Reshaping a minibinder against a Lacibacter DUF4369 protein

A tyrosine lies on one strand of the target, a DUF4369 domain-containing protein from Lacibacter, offering a ring to lean on and a hydroxyl for hydrogen bonding. An 86-residue minibinder lays its second helix across this tyrosine, in a site rich in arginines. All structures and binding effects here are computed estimates that await experimental confirmation.

Target sequence: MKHSLHLLLLLPFFCTAQNDSLIEYSKLVKMTMQPGAFVKLHYDTIGSTDDVHIGLITATSLKDGSAERSVCFTSNGFLVSTILFNERNIQIPVEDLSSFIDALVVMNIEADLNNTRAVEKYRYVSSNFTVLEMQNRHINSKRWDINLYTRYRNINAPVLGMLLSINQKNIGSMLTILQKLKKDLGDDLYKKL

Starting binder: MSFLDLYNKMNDDQKESFLVFSMSYLQKYAKKKDGKKAEKFLNYVDGGSIEKAIEIAEETVDEYGNFDDDDPDFDPREYIEELAKQ

Structure prediction before any mutation:
């Protein structure tokens, strides 16, 4: 009876503690992880702000020619081979690009208003658990902290990838780059093979 | 109260906010000095040595304080203490 009760109480924790099963992988990562996958990876440079570089990773199945893409964010001065071998890079899957842009537009507007009398936090989470978060430091602060990072998978390893601090003065430039990328993707301007 | 003591009282969301702030702070420090502390912090977090990562963050905050000229009233230690109260 006592052991049976402890097992019943632990089952919900084990289901909740299966955090790896709760982390959604992008379509790109799922394609590359399947047993028997035969995938070409390609990187396109898209644009840069003062200290953030934006690229596009394309994974193409050599079995059927299907492709999946992610937008990749890094610090300036990186090497492409480092990005392709660094699973901790910050990615927004292209299926989330429109909602990511919408979130960034809203955050840019709210940061410019700069008249809140409270500490406020704005948070966007992509389907692959990449987080864009904006918070003012204290009431009446003109300064907003804007961070783009990979969410942790457990309490002992809370950050699994890189974190980029985005200067709010650069949000407009980022939006210009991302909106052009969204248009170019809709026009099918990037190679699959 | 030490950052480690504060961290150990935090729930998962507060711990995430602490690590995000600490890494952001260390990256800003890196722009003014060098990236060694930010690199060690990230490596310790990845390796599961959270206590050593927190030590780097606390030592840097105590040594350098607020380096944001545009927000001169900001106090990084007070900010972290407020994170623990949420």
């Amino acid at each position: 009876m006592k052991h049976s009760l402890h097992l019943l109480l632990l089952l919900p924790f084990f289901c909740t503690a299966q955090n790896d099963s709760l982390i959604e992988y992008s379509k790109l990562v799922k394609m590359t992880m399947q047993p028997g996958a035969f995938v070409k990876l390609h990187y396109d440079t898209i644009g840069s702000t003062d200290d953030v570089h934006i690229g596009l990773i394309t994974a193409t199945s050599l079995k059927d020619g299907s492709a999946e893409r992610s937008v990749c964010f890094t610090s300036n001065g990186f090497l492409v081979s480092t990005i392709l071998f660094n699973e901790r890079n910050i990615q927004i899957p292209v299926e989330d690009l429109s909602s990511f842009i919408d979130a960034l537009v809203v955050m840019n507007i709210e940061a410019d208003l700069n008249n809140t009398r409270a500490v406020e936090k704005y948070r966007y989470v992509s389907s692959n658990f990449t987080v864009l978060e904006m918070q003012n430091r204290h009431i009446n602060s003109k300064r907003w902290d804007i961070n783009l990072y990979t969410r942790y998978r457990n309490i002992n390893a809370p950050v699994l990838g890189m974190l980029l601090s985005i200067n709010q003065k650069n949000i407009g430039s980022m939006l210009t780059i991302l909106q052009k990328l969204k248009k170019d993707l809709g026009d099918d301007l990037y190679k699959k093979l | 109260m030490s950052f480690l003591d504060l961290y150990n009282k935090m729930n998962d969301d507060q711990k995430e906010s602490f690590l995000v702030f600490s890494m952001s702070y260390l990256q800003k420090y890196a722009k003014k000095k060098d990236g060694k502390k930010a690199e060690k912090f990230l490596n310790y977090v990845d390796g599961g040595s959270i206590e050593k990562a927190i030590e780097i963050a606390e030592e840097t905050v105590d040594e350098y304080g607020n380096f944001d000229d545009d927000d001169p009233d900001f106090d990084p230690r007070e900010y972290i203490e407020e994170l623990a109260k949420q």

Each mutant makes one swap in the current lead, the best design so far, and a swap is carried forward only if it improves predicted binding.

1. Isoleucine goes in place of Leu42, a residue on the binder's third helix that grazes the target's Arg88 and Gly161. My read of the prediction: probably no real difference in affinity. Ile42 finds no stable contact, and binder Glu16 stops packing against target Arg151. Side-chain branching seems to matter little at so marginal a contact.

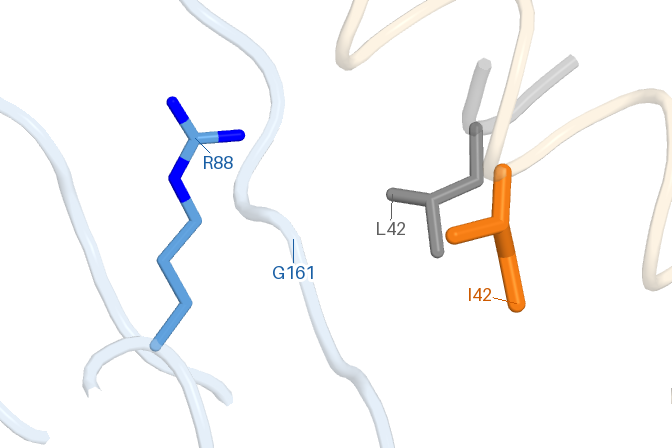
Isoleucine (orange) in place of Leu42 (gray), with target residues Arg88 and Gly161 in blue. In every panel, a dashed line is a polar contact in that particular model; the text counts only contacts that most of the models share.

2. Serine goes in place of Val20, which nestles from the second helix against the target's Asn147, Tyr149 and Leu163. In summary, predicted binding heads sharply downward. The binder can no longer be placed reliably on the target. Small, polar serine probably cannot cover the largely nonpolar patch that valine fills.

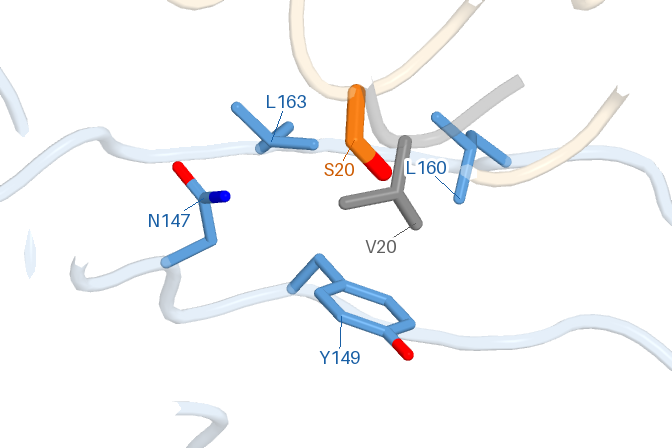
Serine in place of Val20, with target Asn147, Tyr149, Leu160 and Leu163.

3. Phenylalanine goes in place of Leu19, a second-helix residue just brushing target Pro158. The model estimates that binding is essentially unchanged. The ring rests on target Ala157 and Leu160, and binder Ile50 also reaches Ala157, but binder Gln27 loses its packing against target Leu163. The gains and the loss may cancel.

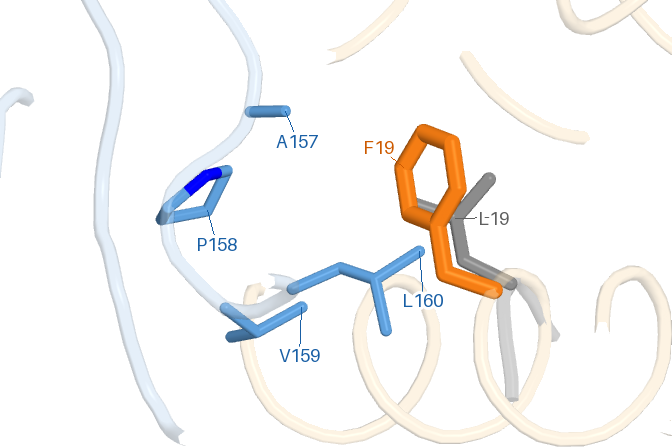
Phenylalanine in place of Leu19, with target Ala157, Pro158 and Leu160.

4. Isoleucine goes in place of Glu16, which forms salt bridges from the second helix to target Arg123 and Arg151, hydrogen-bonds to Tyr149, and packs against the latter two. Predicted binding deteriorates versus the current lead. Ile16 meets only target Pro158, and new packing elsewhere against target Phe78 does not compensate. A purely nonpolar side chain probably suits this charged neighborhood poorly.

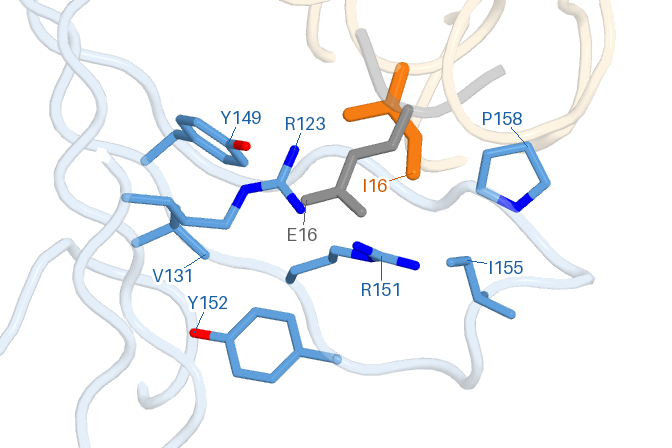
Isoleucine in place of Glu16, with target Arg123, Tyr149, Arg151 and Pro158.

5. Leucine goes in place of Gly48, a binder loop residue with no lasting target contact. The prediction: a far worse binder. No dependable bound arrangement emerges, so contacts cannot explain the result. Glycine allows backbone angles that leucine resists, and the loop may need them.

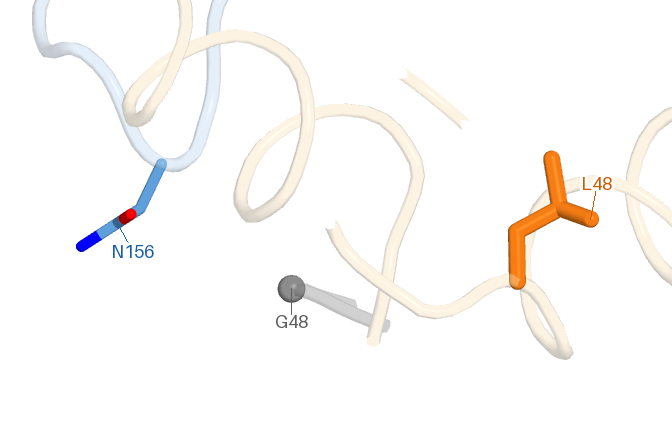
Leucine in place of Gly48, overlaid on the earlier design's pose, with target Asn156.

6. Phenylalanine goes in place of Tyr79, which skims the target's Gln135 and Arg137 from the fifth helix. With this swap, binding is expected to stay flat. Phe79 still skims Arg137, while binder Gln27 stops packing against target Leu163. The hydroxyl appears to add little in this design.

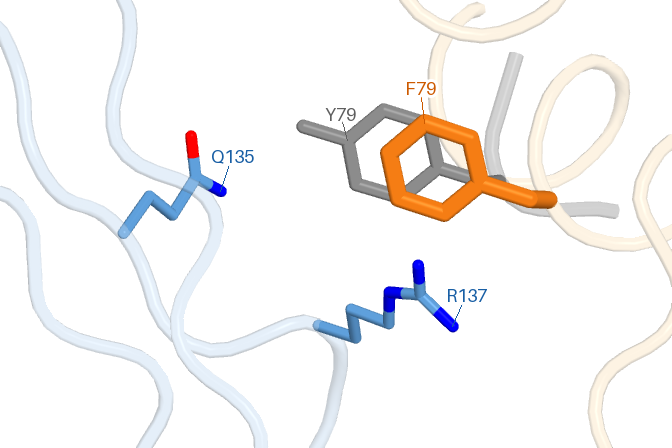
Phenylalanine in place of Tyr79, with target Gln135 and Arg137.

7. Glutamate goes in place of Asp46, a third-helix residue that leans on target Arg88 and forms a salt bridge with it. I read the predicted affinity as much the same. Glu46 keeps the bridge, which may be why, although nearby binder residues gain contacts with target Arg88, Leu160 and Met162.

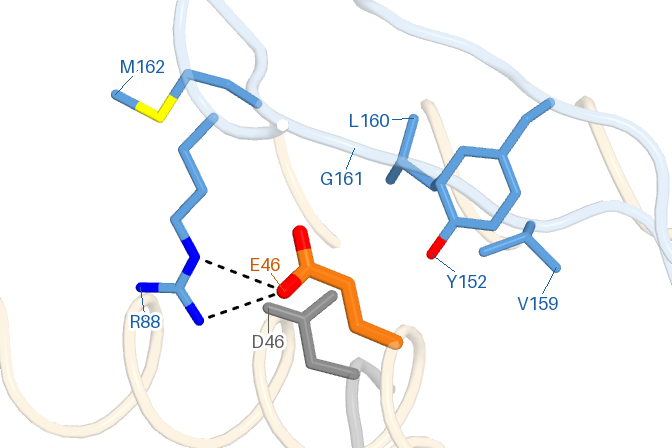
Glutamate in place of Asp46, with target Arg88, Leu160 and Met162.

8. Glutamate goes in place of Lys28, which pairs with target Asp145 from the second helix but sits near the similarly charged Arg137. The computed direction for binding: neither up nor down. Glu28 has no consistent partner. Losing an attraction and a repulsion together may roughly balance out.

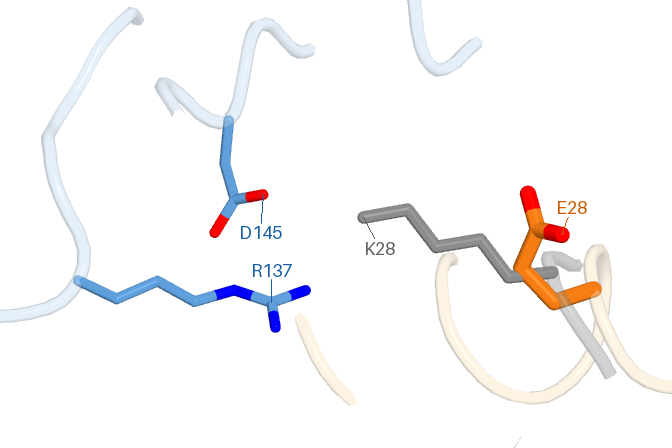
Glutamate in place of Lys28, with target Arg137 and Asp145.

9. Tryptophan goes in place of Tyr7, a first-helix residue with no persistent hold on the target. The model estimates no meaningful change in binding. The larger ring finds no partner either, suggesting that this position lies outside the working interface.

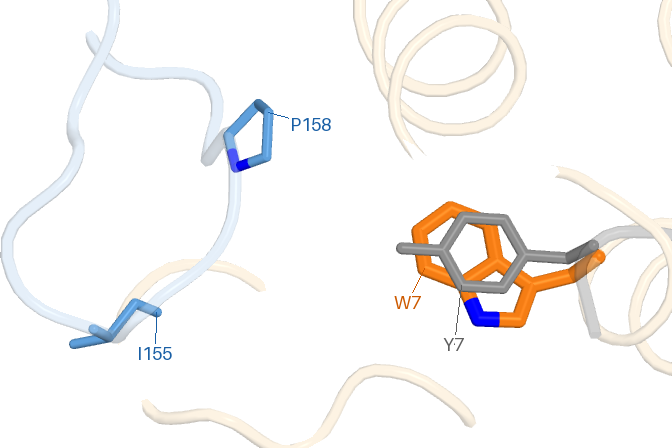
Tryptophan in place of Tyr7, with target Ile155 and Pro158.

10. Leucine goes in place of Tyr44, which sits on the third helix, clear of the target. Modelled binding holds steady against the current lead. Leu44 also stays clear, and the helix presumably accommodates either side chain.

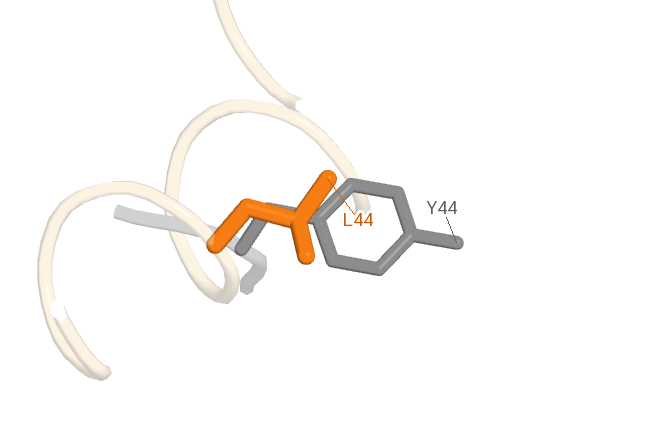
Leucine in place of Tyr44, with no target residue close enough to draw.

11. Glutamine goes in place of Glu16, the binder's partner for target Arg123, Tyr149 and Arg151. The prediction: no real change in binding. Gln16 trades those contacts for packing against target Pro158, and binder Val45 reaches target Leu160. Isoleucine lost the same salt bridges and fared worse, so polarity or shape may matter more here than charge.

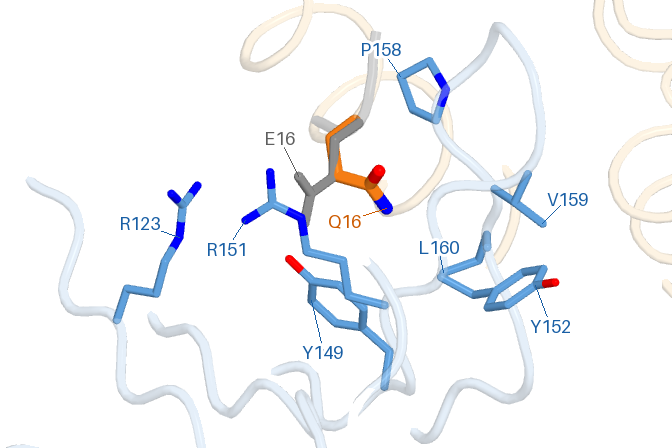
Glutamine in place of Glu16, with target Arg123, Tyr149, Arg151 and Pro158.

12. Glutamate goes in place of Ser24, which hydrogen-bonds from the second helix to target Ser165. With this swap, binding is expected to go up, and the mutant becomes the current lead. Glu24 forms a salt bridge with target Arg137 and a hydrogen bond with Asn147. Binder Phe21, Asp71 and Phe74 gain contacts with target Arg137, Ser141 and His138 respectively, while binder Asp68 lets go of Arg137. Together, the gains probably outweigh placing an acid near target Asp145.

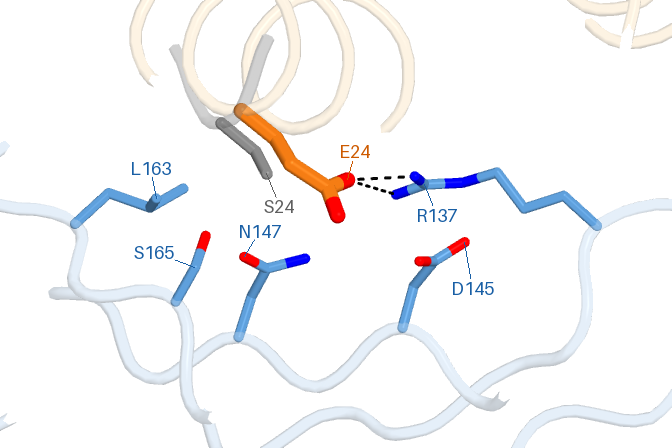
Glutamate in place of Ser24, with target Arg137, Asp145, Asn147 and Ser165.

13. Glutamine goes in place of Leu19, which in the current lead rests against target Leu160. My read of the prediction: probably a gain in affinity, so the swap is kept. Gln19 preserves that packing and adds hydrogen bonds to the backbone of target Pro158 and Leu160. Its amide likely satisfies polar groups on this loop that neither leucine nor phenylalanine can.

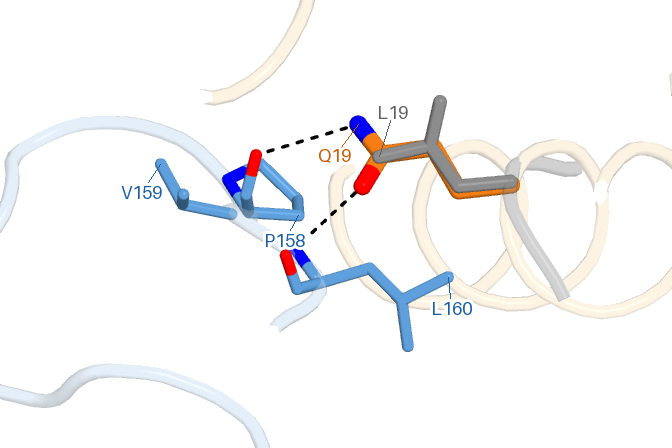
Glutamine in place of Leu19, with target Pro158, Val159 and Leu160.

14. Glutamine goes in place of Asp46, which by now only grazes target Val159 and no longer pairs with Arg88. In short, computed binding moves upward, and this mutant takes the lead. Gln46 lies against Val159 and hydrogen-bonds to the backbone of target Leu160 and Gly161, though binder Ser17 loses its bond to target Lys121. Glutamate offered similar reach without benefit, so the amide may be the difference, but that test used an earlier lead.

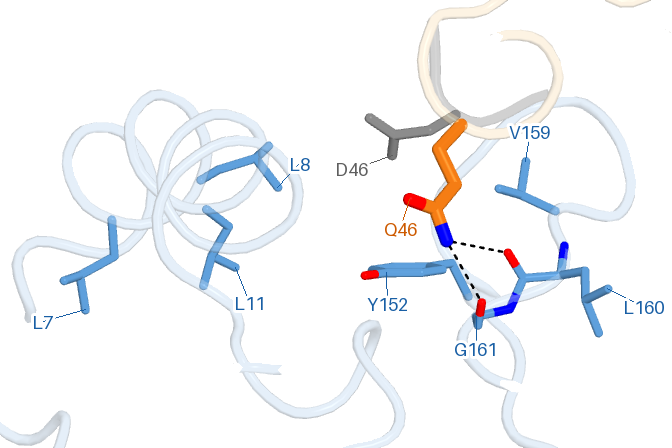
Glutamine in place of Asp46, with target Val159, Leu160 and Gly161.

15. Valine goes in place of Asp12, a second-helix residue resting on target Pro158. The model estimates about the same binding, so Asp12 stays. Val12 only brushes target Ile155, Asn156 and Pro158, while binder Glu16 and Gln19 settle against that proline, perhaps making up the difference.

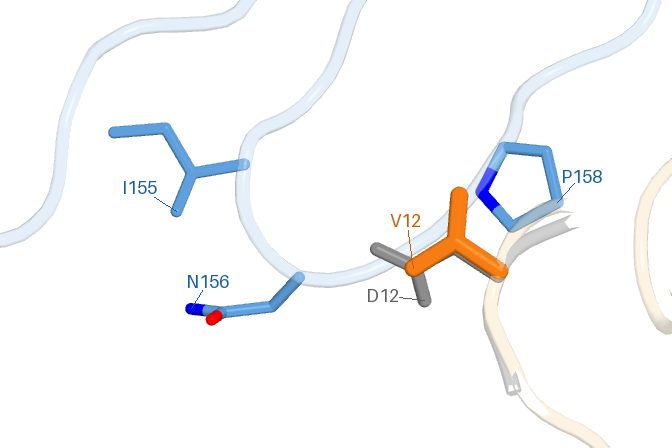
Valine in place of Asp12, with target Ile155, Asn156 and Pro158.

The best design is mutant 14, with glutamate in place of Ser24 and glutamine in place of both Leu19 and Asp46. It is predicted to bind far better than the starting binder, and its interface is modelled with confidence.

Final binder: MSFLDLYNKMNDDQKESFQVFSMEYLQKYAKKKDGKKAEKFLNYVQGGSIEKAIEIAEETVDEYGNFDDDDPDFDPREYIEELAKQ

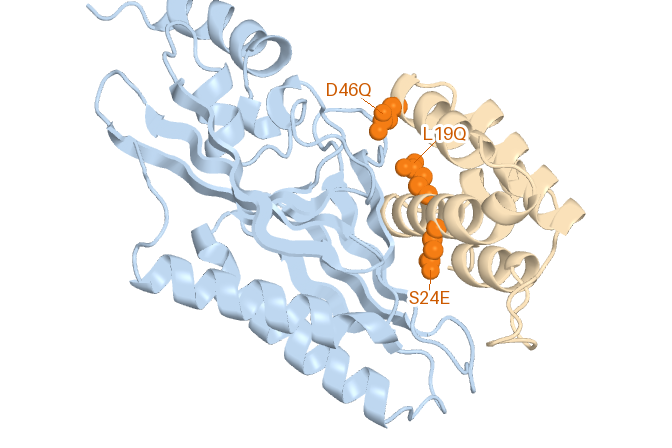
The final complex, with the target pale blue, the binder pale orange and the changed side chains as orange spheres.

So what does this target want? The predictions favor a helix lying across its strands with a nonpolar center: binder Val20 against target Tyr149 and Leu163, and binder Met23 against target Leu160 and Leu163. On either side, they favor long polar side chains. Glutamate at binder position 24 reaches target Arg137 and Asn147, while position 16 accepts glutamate or glutamine. Along the target loop from Pro158 to Gly161, they favor glutamines at binder positions 19 and 46, which combine packing with hydrogen bonds to the backbone.

The swaps to avoid, on these predictions, are a small polar residue like serine at binder position 20, a branched nonpolar one like isoleucine at 16, and a bulky one like leucine in place of Gly48.